# A helical minibinder against an actinomycete Fic protein

A tryptophan, flanked by leucines and a proline, marks the binding site on the target, the filamentation induced by cAMP protein (Fic) from Actinomycetes. Beside this hydrophobic patch runs a helix bearing both small nonpolar and charged side chains. All structures and binding effects described here were predicted by computation, and none was measured.

Target sequence: MLKPHDDTRPWIKFCLRAHHIQAQQAKRRVDLLGRAWIALAEAVTGAGLEERTAFALLPAFWGSRVRRTIYQQDAELSEQQAIRDIRDLCRLGRLTPQGQARGRHYTAGPAMQPILEKIKSSMKPFEDPYRGRGV

Starting binder, 78 residues: DEPRETYEELKPIGQATLKQPTISEEEYEFAKKAYLALKIIASVAEDDEDRKEYYELKDVYKKIIEAKENGEDISKLN

This is the structural model for those sequences.
Amino acid sequence: MLKPHDDTRPWIKFCLRAHHIQAQQAKRRVDLLGRAWIALAEAVTGAGLEERTAFALLPAFWGSRVRRTIYQQDAELSEQQAIRDIRDLCRLGRLTPQGQARGRHYTAGPAMQPILEKIKSSMKPFEDPYRGRGV
Amino acid sequence: DEPRETYEELKPIGQATLKQPTISEEEYEFAKKAYLALKIIASVAEDDEDRKEYYELKDVYKKIIEAKENGEDISKLN
Repeated sequence: MLKPHDDTRPWIKFCLRAHHIQAQQAKRRVDLLGRAWIALAEAVTGAGLEERTAFALLPAFWGSRVRRTIYQQDAELSEQQAIRDIRDLCRLGRLTPQGQARGRHYTAGPAMQPILEKIKSSMKPFEDPYRGRGV
Repeated sequence: DEPRETYEELKPIGQATLKQPTISEEEYEFAKKAYLALKIIASVAEDDEDRKEYYELKDVYKKIIEAKENGEDISKLN
């Protein structure tokens, strides 16, 4: 008579393998994000700015809008600290002011171009499959 | 949406890992990277509710990190 419990062990290993595959996909995503942050952090500290200002550049790297109030909340900064950080990034050409009043935000400035090119060449799997914003 | 997809991939992993009786070194190292990744996607979130969800999952991974560090101490008492 067959031992059905021995025959079910491949299914158990397959379920564990499926979780392992999901973890590997998540690992690739988090590794790519970490590399982007490291590159931005090195760019800001190399310019004499606090490492935290790299978080202000992340939405610009994503092709999204940077908003001071979100940066201020995320970095747990005073209003004055966040204003200064944003002004410094704008002065260096890494952010560009857009819009007015309630619509005030920032996008990637021209000095971000070399940084974006370097990061994009190493991070293409994270980009939207429809297109990277730089396409 | 890449931030939403990242969140959806990390959520079941973090919830399952936190429930385990022990946390492996590999899981601990991954949790540190996931914590940073969740800070990143929260920073780019345009929707307040999405950002709140990303922060909540970030805290799950923070708990995993803390449990590994405390659990290592507890396991030495056995």

The binder's first two helices lay along the target helix running from Ala23 to Trp37. The second also reached target Phe55, Leu58 and Trp62, while the third met target Ile70 and Asp74. Each trial made one edit to the working design, the best-ranked binder up to that point.

## The first helix and the Phe55 flank

The first trial was Leu10Glu, at a leucine in the binder's first helix that rested against target Val30. Predicted affinity was far lower, and the edit was dropped. The variant could not be placed on the target with confidence, probably because a carboxylate pressed against valine gives up water and gains no polar partner.

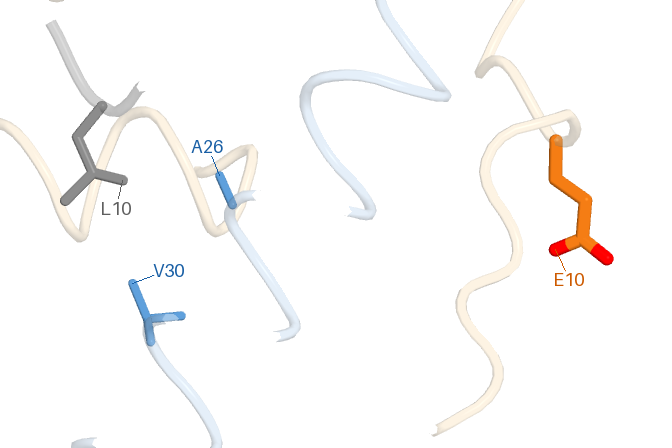
Binder edit Leu10Glu, overlaid on the earlier pose near target Ala26 and Val30, with the old side chain gray, the new one orange and target residues blue. Throughout, dashed lines are the polar contacts of just the one model drawn; some don't hold up in repeat predictions, and the text doesn't count them.

Pro12Lys, in the same helix, replaced a proline that only grazed target Gln22. The variant ranked about the same and was not kept. Lysine grazed Gln22 too, suggesting a peripheral position with little to gain or lose.

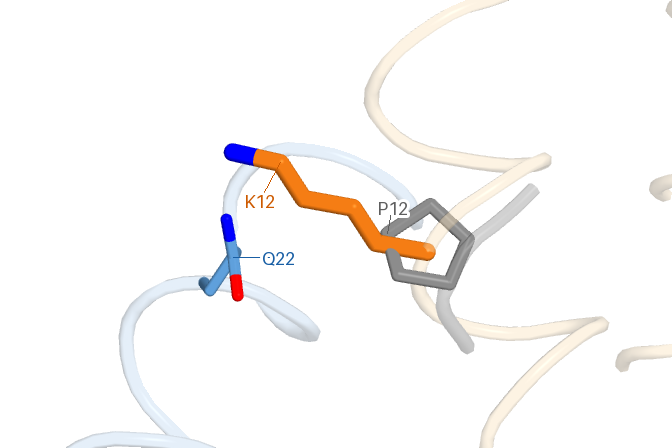
Binder edit Pro12Lys beside target Gln22.

In the second helix, Lys39Pro removed a side chain that lay against target Phe55. Computed binding went down sharply, so lysine stayed. Proline made no consistent target contact, and binder Lys33 came close to the like-charged target Lys27. Proline lacks both lysine's reach and a backbone NH, so it probably disturbed the helix as well as leaving the ring uncovered.

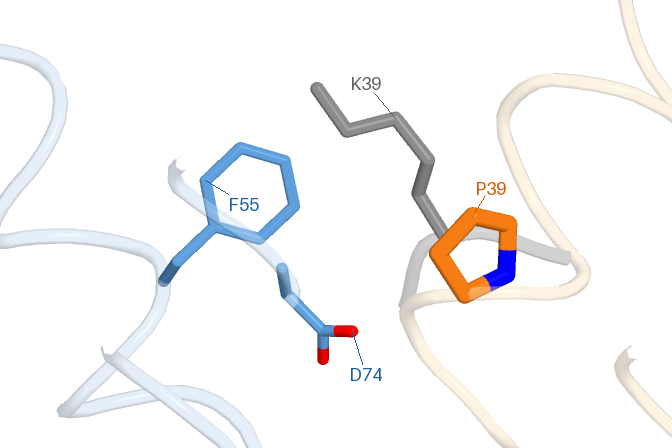
Binder edit Lys39Pro with target Phe55 and Asp74.

Glu9Gln neutralized a first-helix residue that touched target Ala26 and formed a salt bridge with target Arg29. Predicted affinity was essentially unchanged, and the working design kept glutamate. Glutamine lay against target Gln25 and Ala26 and hydrogen-bonded to Arg29, while binder Lys33 again approached target Lys27. A neutral hydrogen bond could apparently stand in for the ion pair.

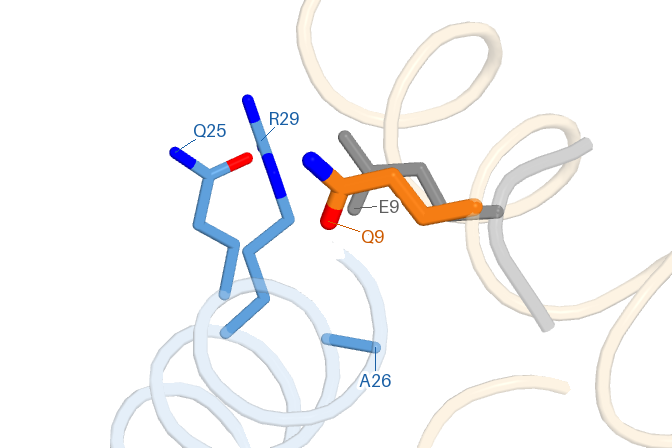
Binder edit Glu9Gln with target Gln25, Ala26 and Arg29.

One turn along, Ile13Gln altered the residue covering target Ala23. The variant ranked far worse and was discarded. No reliable binding pose emerged. Alanine's methyl group offers an amide nothing to bond with, so a nonpolar contact was probably lost without compensation.

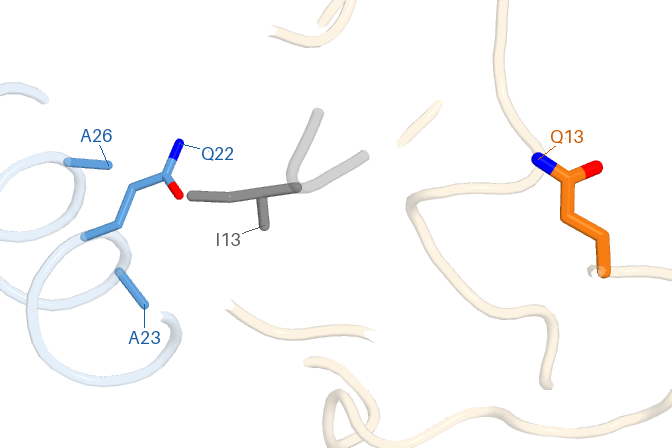
Binder edit Ile13Gln, overlaid on the earlier pose near target Gln22, Ala23 and Ala26.

## The face of the second helix

Ile40Val trimmed a side chain nestled among target Leu33, Leu58 and Trp62. The modelled interface deteriorated, and isoleucine was retained. Of those partners, valine held only Leu58. The pose shifted, separating binder Ala37 from target Leu33 and bringing binder Thr6, Lys39 and Val44 against target Arg29, Asp74 and Ser64, respectively. Isoleucine's extra carbon seemed necessary to span the patch.

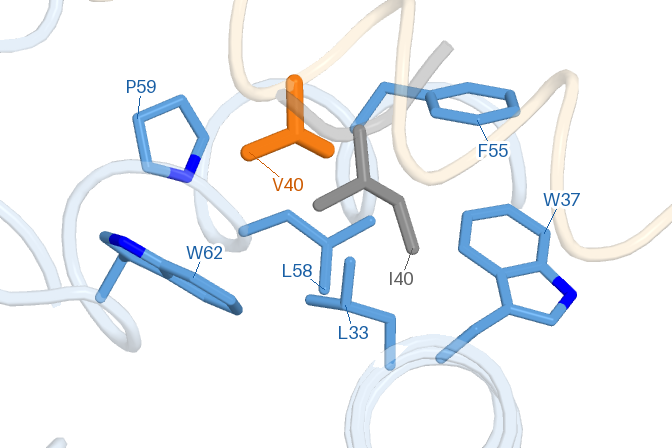
Binder edit Ile40Val among target Leu33, Trp37, Phe55, Leu58, Pro59 and Trp62.

Ala34Phe enlarged a residue that just brushed target Val30. Predicted affinity was lower, and the edit was set aside. The ring did settle against Val30, but binder Phe30, Lys33 and Ala37 lost contact with target Ala26, Val30 and Leu33, respectively. The added bulk probably propped the helices apart.

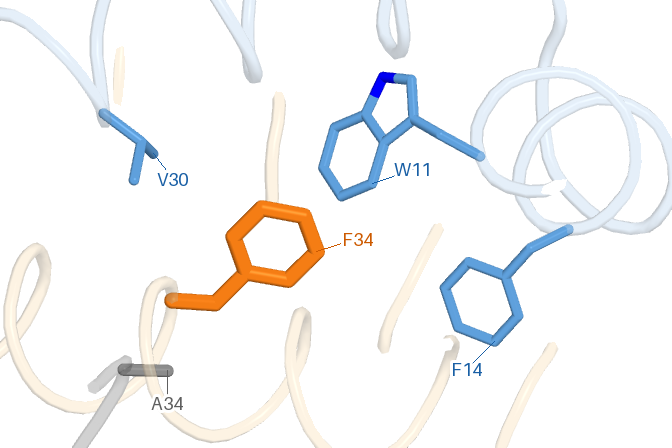
Binder edit Ala34Phe with target Trp11, Phe14 and Val30.

Ala42Val changed a residue in marginal contact with target Asp74. This variant ranked worse, so alanine remained. Valine came no more firmly against Asp74, and although binder Thr6 gained contact with target Arg29, binder Tyr55 lost its hydrogen bond to Asp74. The branched side chain may have disturbed that neighboring pair.

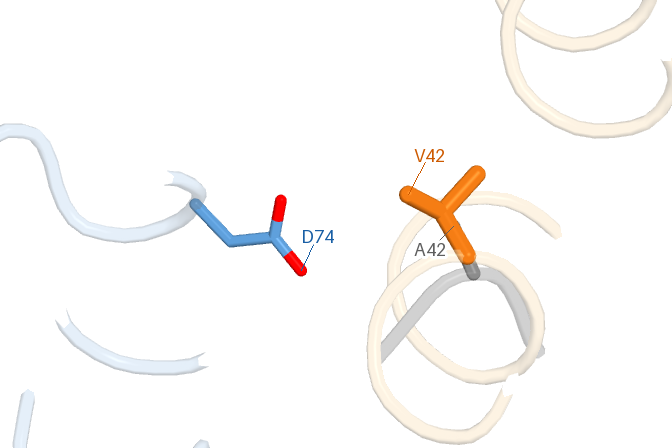
Binder edit Ala42Val beside target Asp74.

Ser43Ala removed the hydroxyl from a residue that lightly touched target Phe55, Leu58, Pro59, Ile70 and Asp74. The modelled interface improved, and the variant became the working design. Alanine only skimmed Phe55, Pro59 and Asp74, so new contacts did not explain the gain. It favors helices more than serine does, and may also have avoided burying an unpaired hydroxyl in largely nonpolar surroundings.

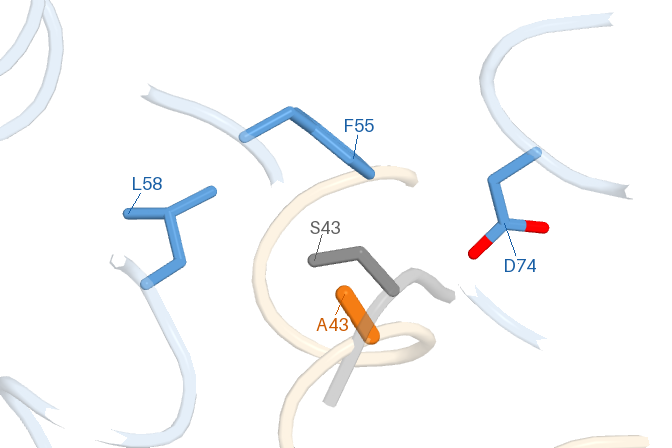
Binder edit Ser43Ala with target Phe55, Leu58 and Asp74.

## Around target Lys27 and Arg29

With Ala43 in place, Phe30Gln replaced a second-helix ring that lay across target Ala26 and Lys27. Computed binding went down steeply, and the edit was rejected. The variant's position on the target was uncertain. A broad ring can cover both an alanine and the hydrocarbon stem of a lysine, which a flexible, polar glutamine probably could not.

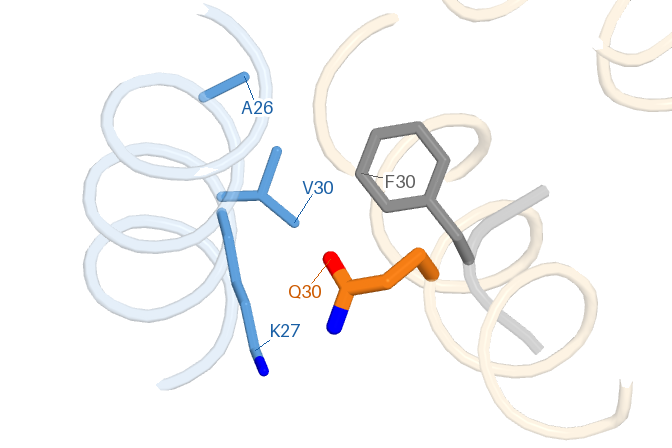
Binder edit Phe30Gln with target Ala26, Lys27 and Val30.

Glu5Tyr, in the first helix, changed a glutamate that leaned on target Arg29 and formed a salt bridge with it. The variant ranked much worse and was not adopted. It yielded no dependable pose, leaving open whether the lost charge or the added ring was responsible.

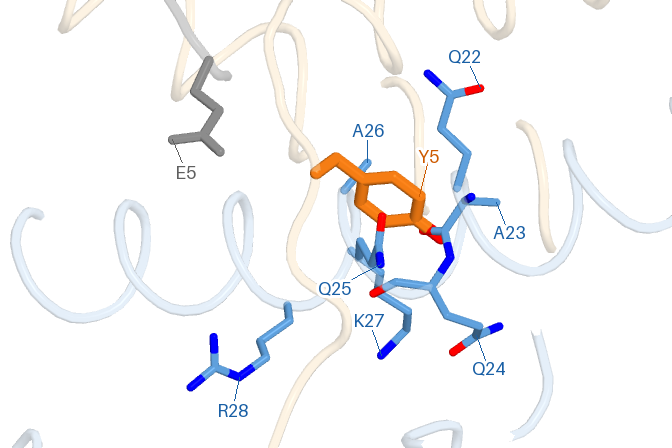
Binder edit Glu5Tyr, overlaid on the earlier pose beside target residues Gln22 through Arg28.

Glu5Arg reversed the charge of that same partner of target Arg29. Predicted affinity hardly changed, and glutamate stayed. The new arginine still lay against Arg29 despite their like charges. The salt bridge therefore appeared dispensable, and tyrosine's penalty more likely arose from its rigid bulk or lower polarity, although the contacts did not settle this.

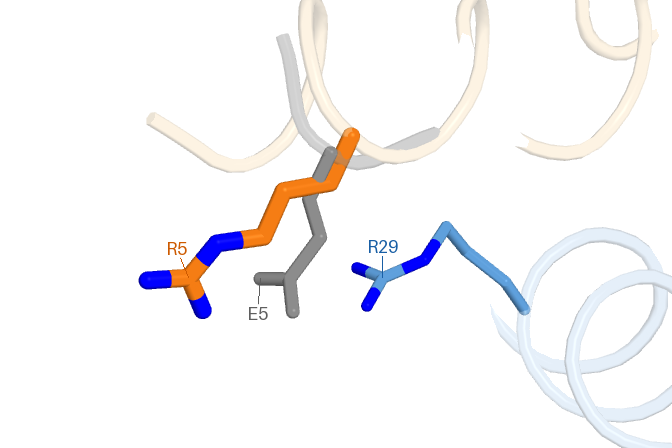
Binder edit Glu5Arg beside target Arg29.

## The Trp62 patch and its borders

Val44Glu placed a charge where the second helix pressed against target Leu58, Pro59 and Trp62. The modelled interface deteriorated severely, so valine was kept. No convincing bound arrangement was found, consistent with the cost of burying a carboxylate among hydrophobic side chains.

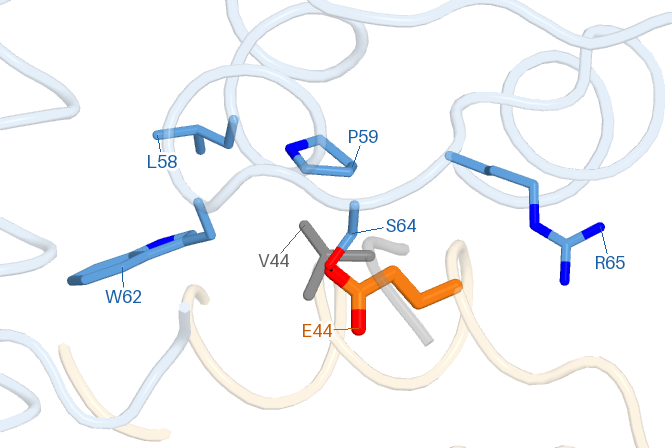
Binder edit Val44Glu with target Leu58, Pro59, Trp62, Ser64 and Arg65.

Lys39Arg revisited the binder lysine lying against target Phe55. Computed binding held level, and the working design was unchanged. Arginine preserved the contact. Unlike proline, both lysine and arginine are long and suit a helix, which may be what this position required.

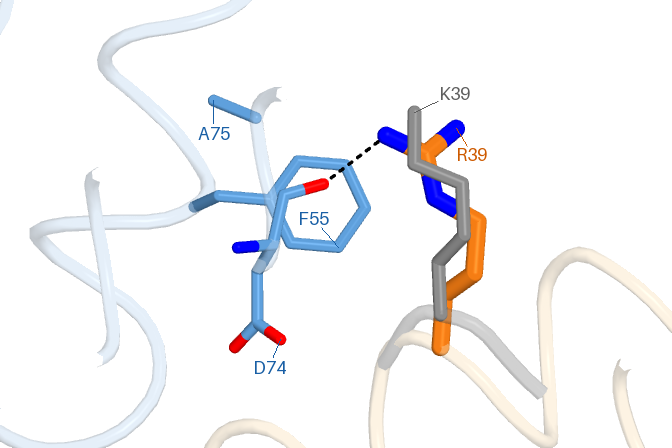
Binder edit Lys39Arg with target Phe55, Asp74 and Ala75.

Ile41Thr made a second-helix residue at the edge of target Leu33 smaller and more polar. It ranked about equally and was not carried forward. Threonine hydrogen-bonded to target Tyr130 and binder Tyr55 gained contact with target Gln73, while binder Glu5 no longer leaned on target Arg29. These gains and losses may have cancelled.

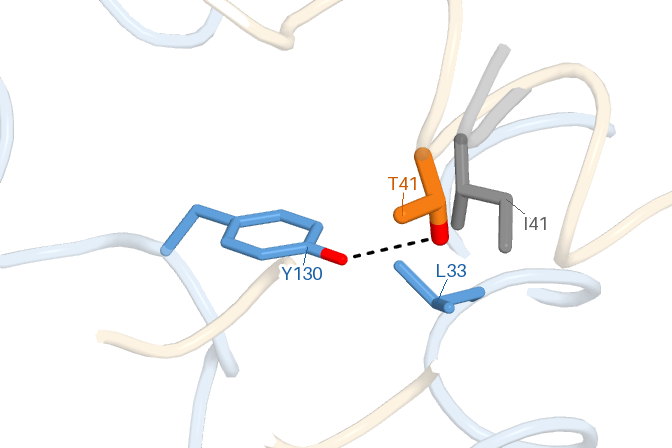
Binder edit Ile41Thr with target Leu33 and Tyr130.

Pro3Phe, near the start of the first helix, replaced a proline that scarcely reached target Trp62. Predicted affinity was higher, and the edit joined the working design. Phenylalanine lay against the tryptophan, binder Ile41 closed onto target Leu33, and binder Glu9 hydrogen-bonded to the backbone of target Ala26. Binder Glu5 stopped leaning on target Arg29 but kept its salt bridge. The ring probably helped by covering hydrophobic surface that proline could not reach.

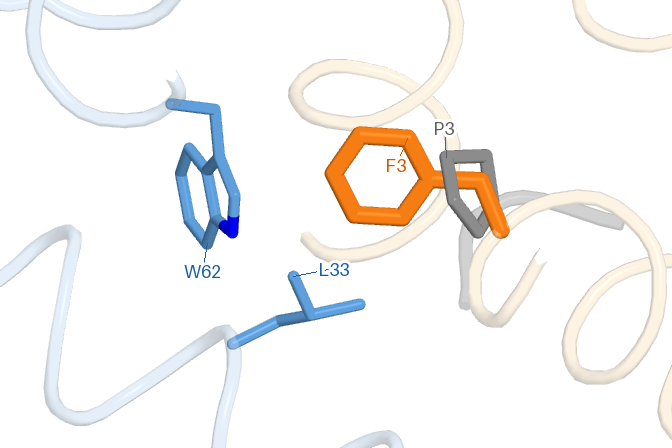
Binder edit Pro3Phe with target Leu33 and Trp62.

## What the target wants from a binder

The best design overall was Pro3Phe + Ser43Ala. It ranked far better than the starting binder, and its interface was predicted with confidence.

Final sequence: DEFRETYEELKPIGQATLKQPTISEEEYEFAKKAYLALKIIAAVAEDDEDRKEYYELKDVYKKIIEAKENGEDISKLN

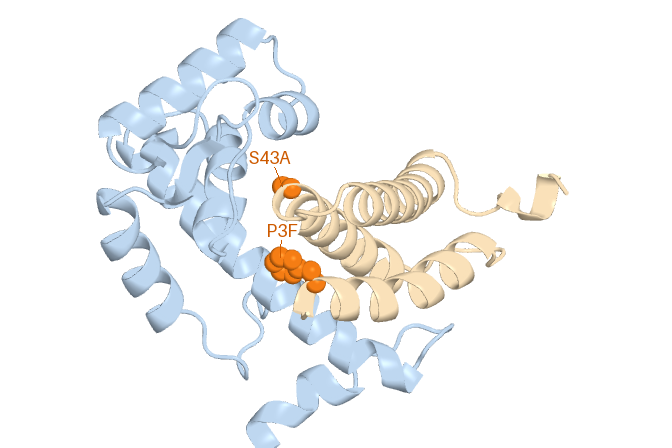
The final complex, with the target pale blue, the binder pale orange and the side chains changed from the start as orange spheres.

The predictions favored nonpolar cover over two target surfaces. Along the target helix, binder Leu10, Ile13 and Phe30 covered Val30, Ala23 and the Ala26–Lys27 pair, respectively. At the patch formed by target Leu33, Leu58 and Trp62, the preferred binder residues were isoleucine at position 40, valine at 44 and an aromatic ring at 3. Alanine was favored at binder positions 34, 42 and 43, and a long side chain, lysine or arginine, at 39 against target Phe55.

Individual charge pairs with target Arg29 mattered less, since glutamine at binder position 9 and arginine at 5 were each tolerated. The changes to avoid, according to the predictions, were polar or charged residues at binder positions 10, 13, 30 and 44, a shorter side chain at 40, extra bulk at 34 or 42, tyrosine at 5 and proline within the second helix at 39.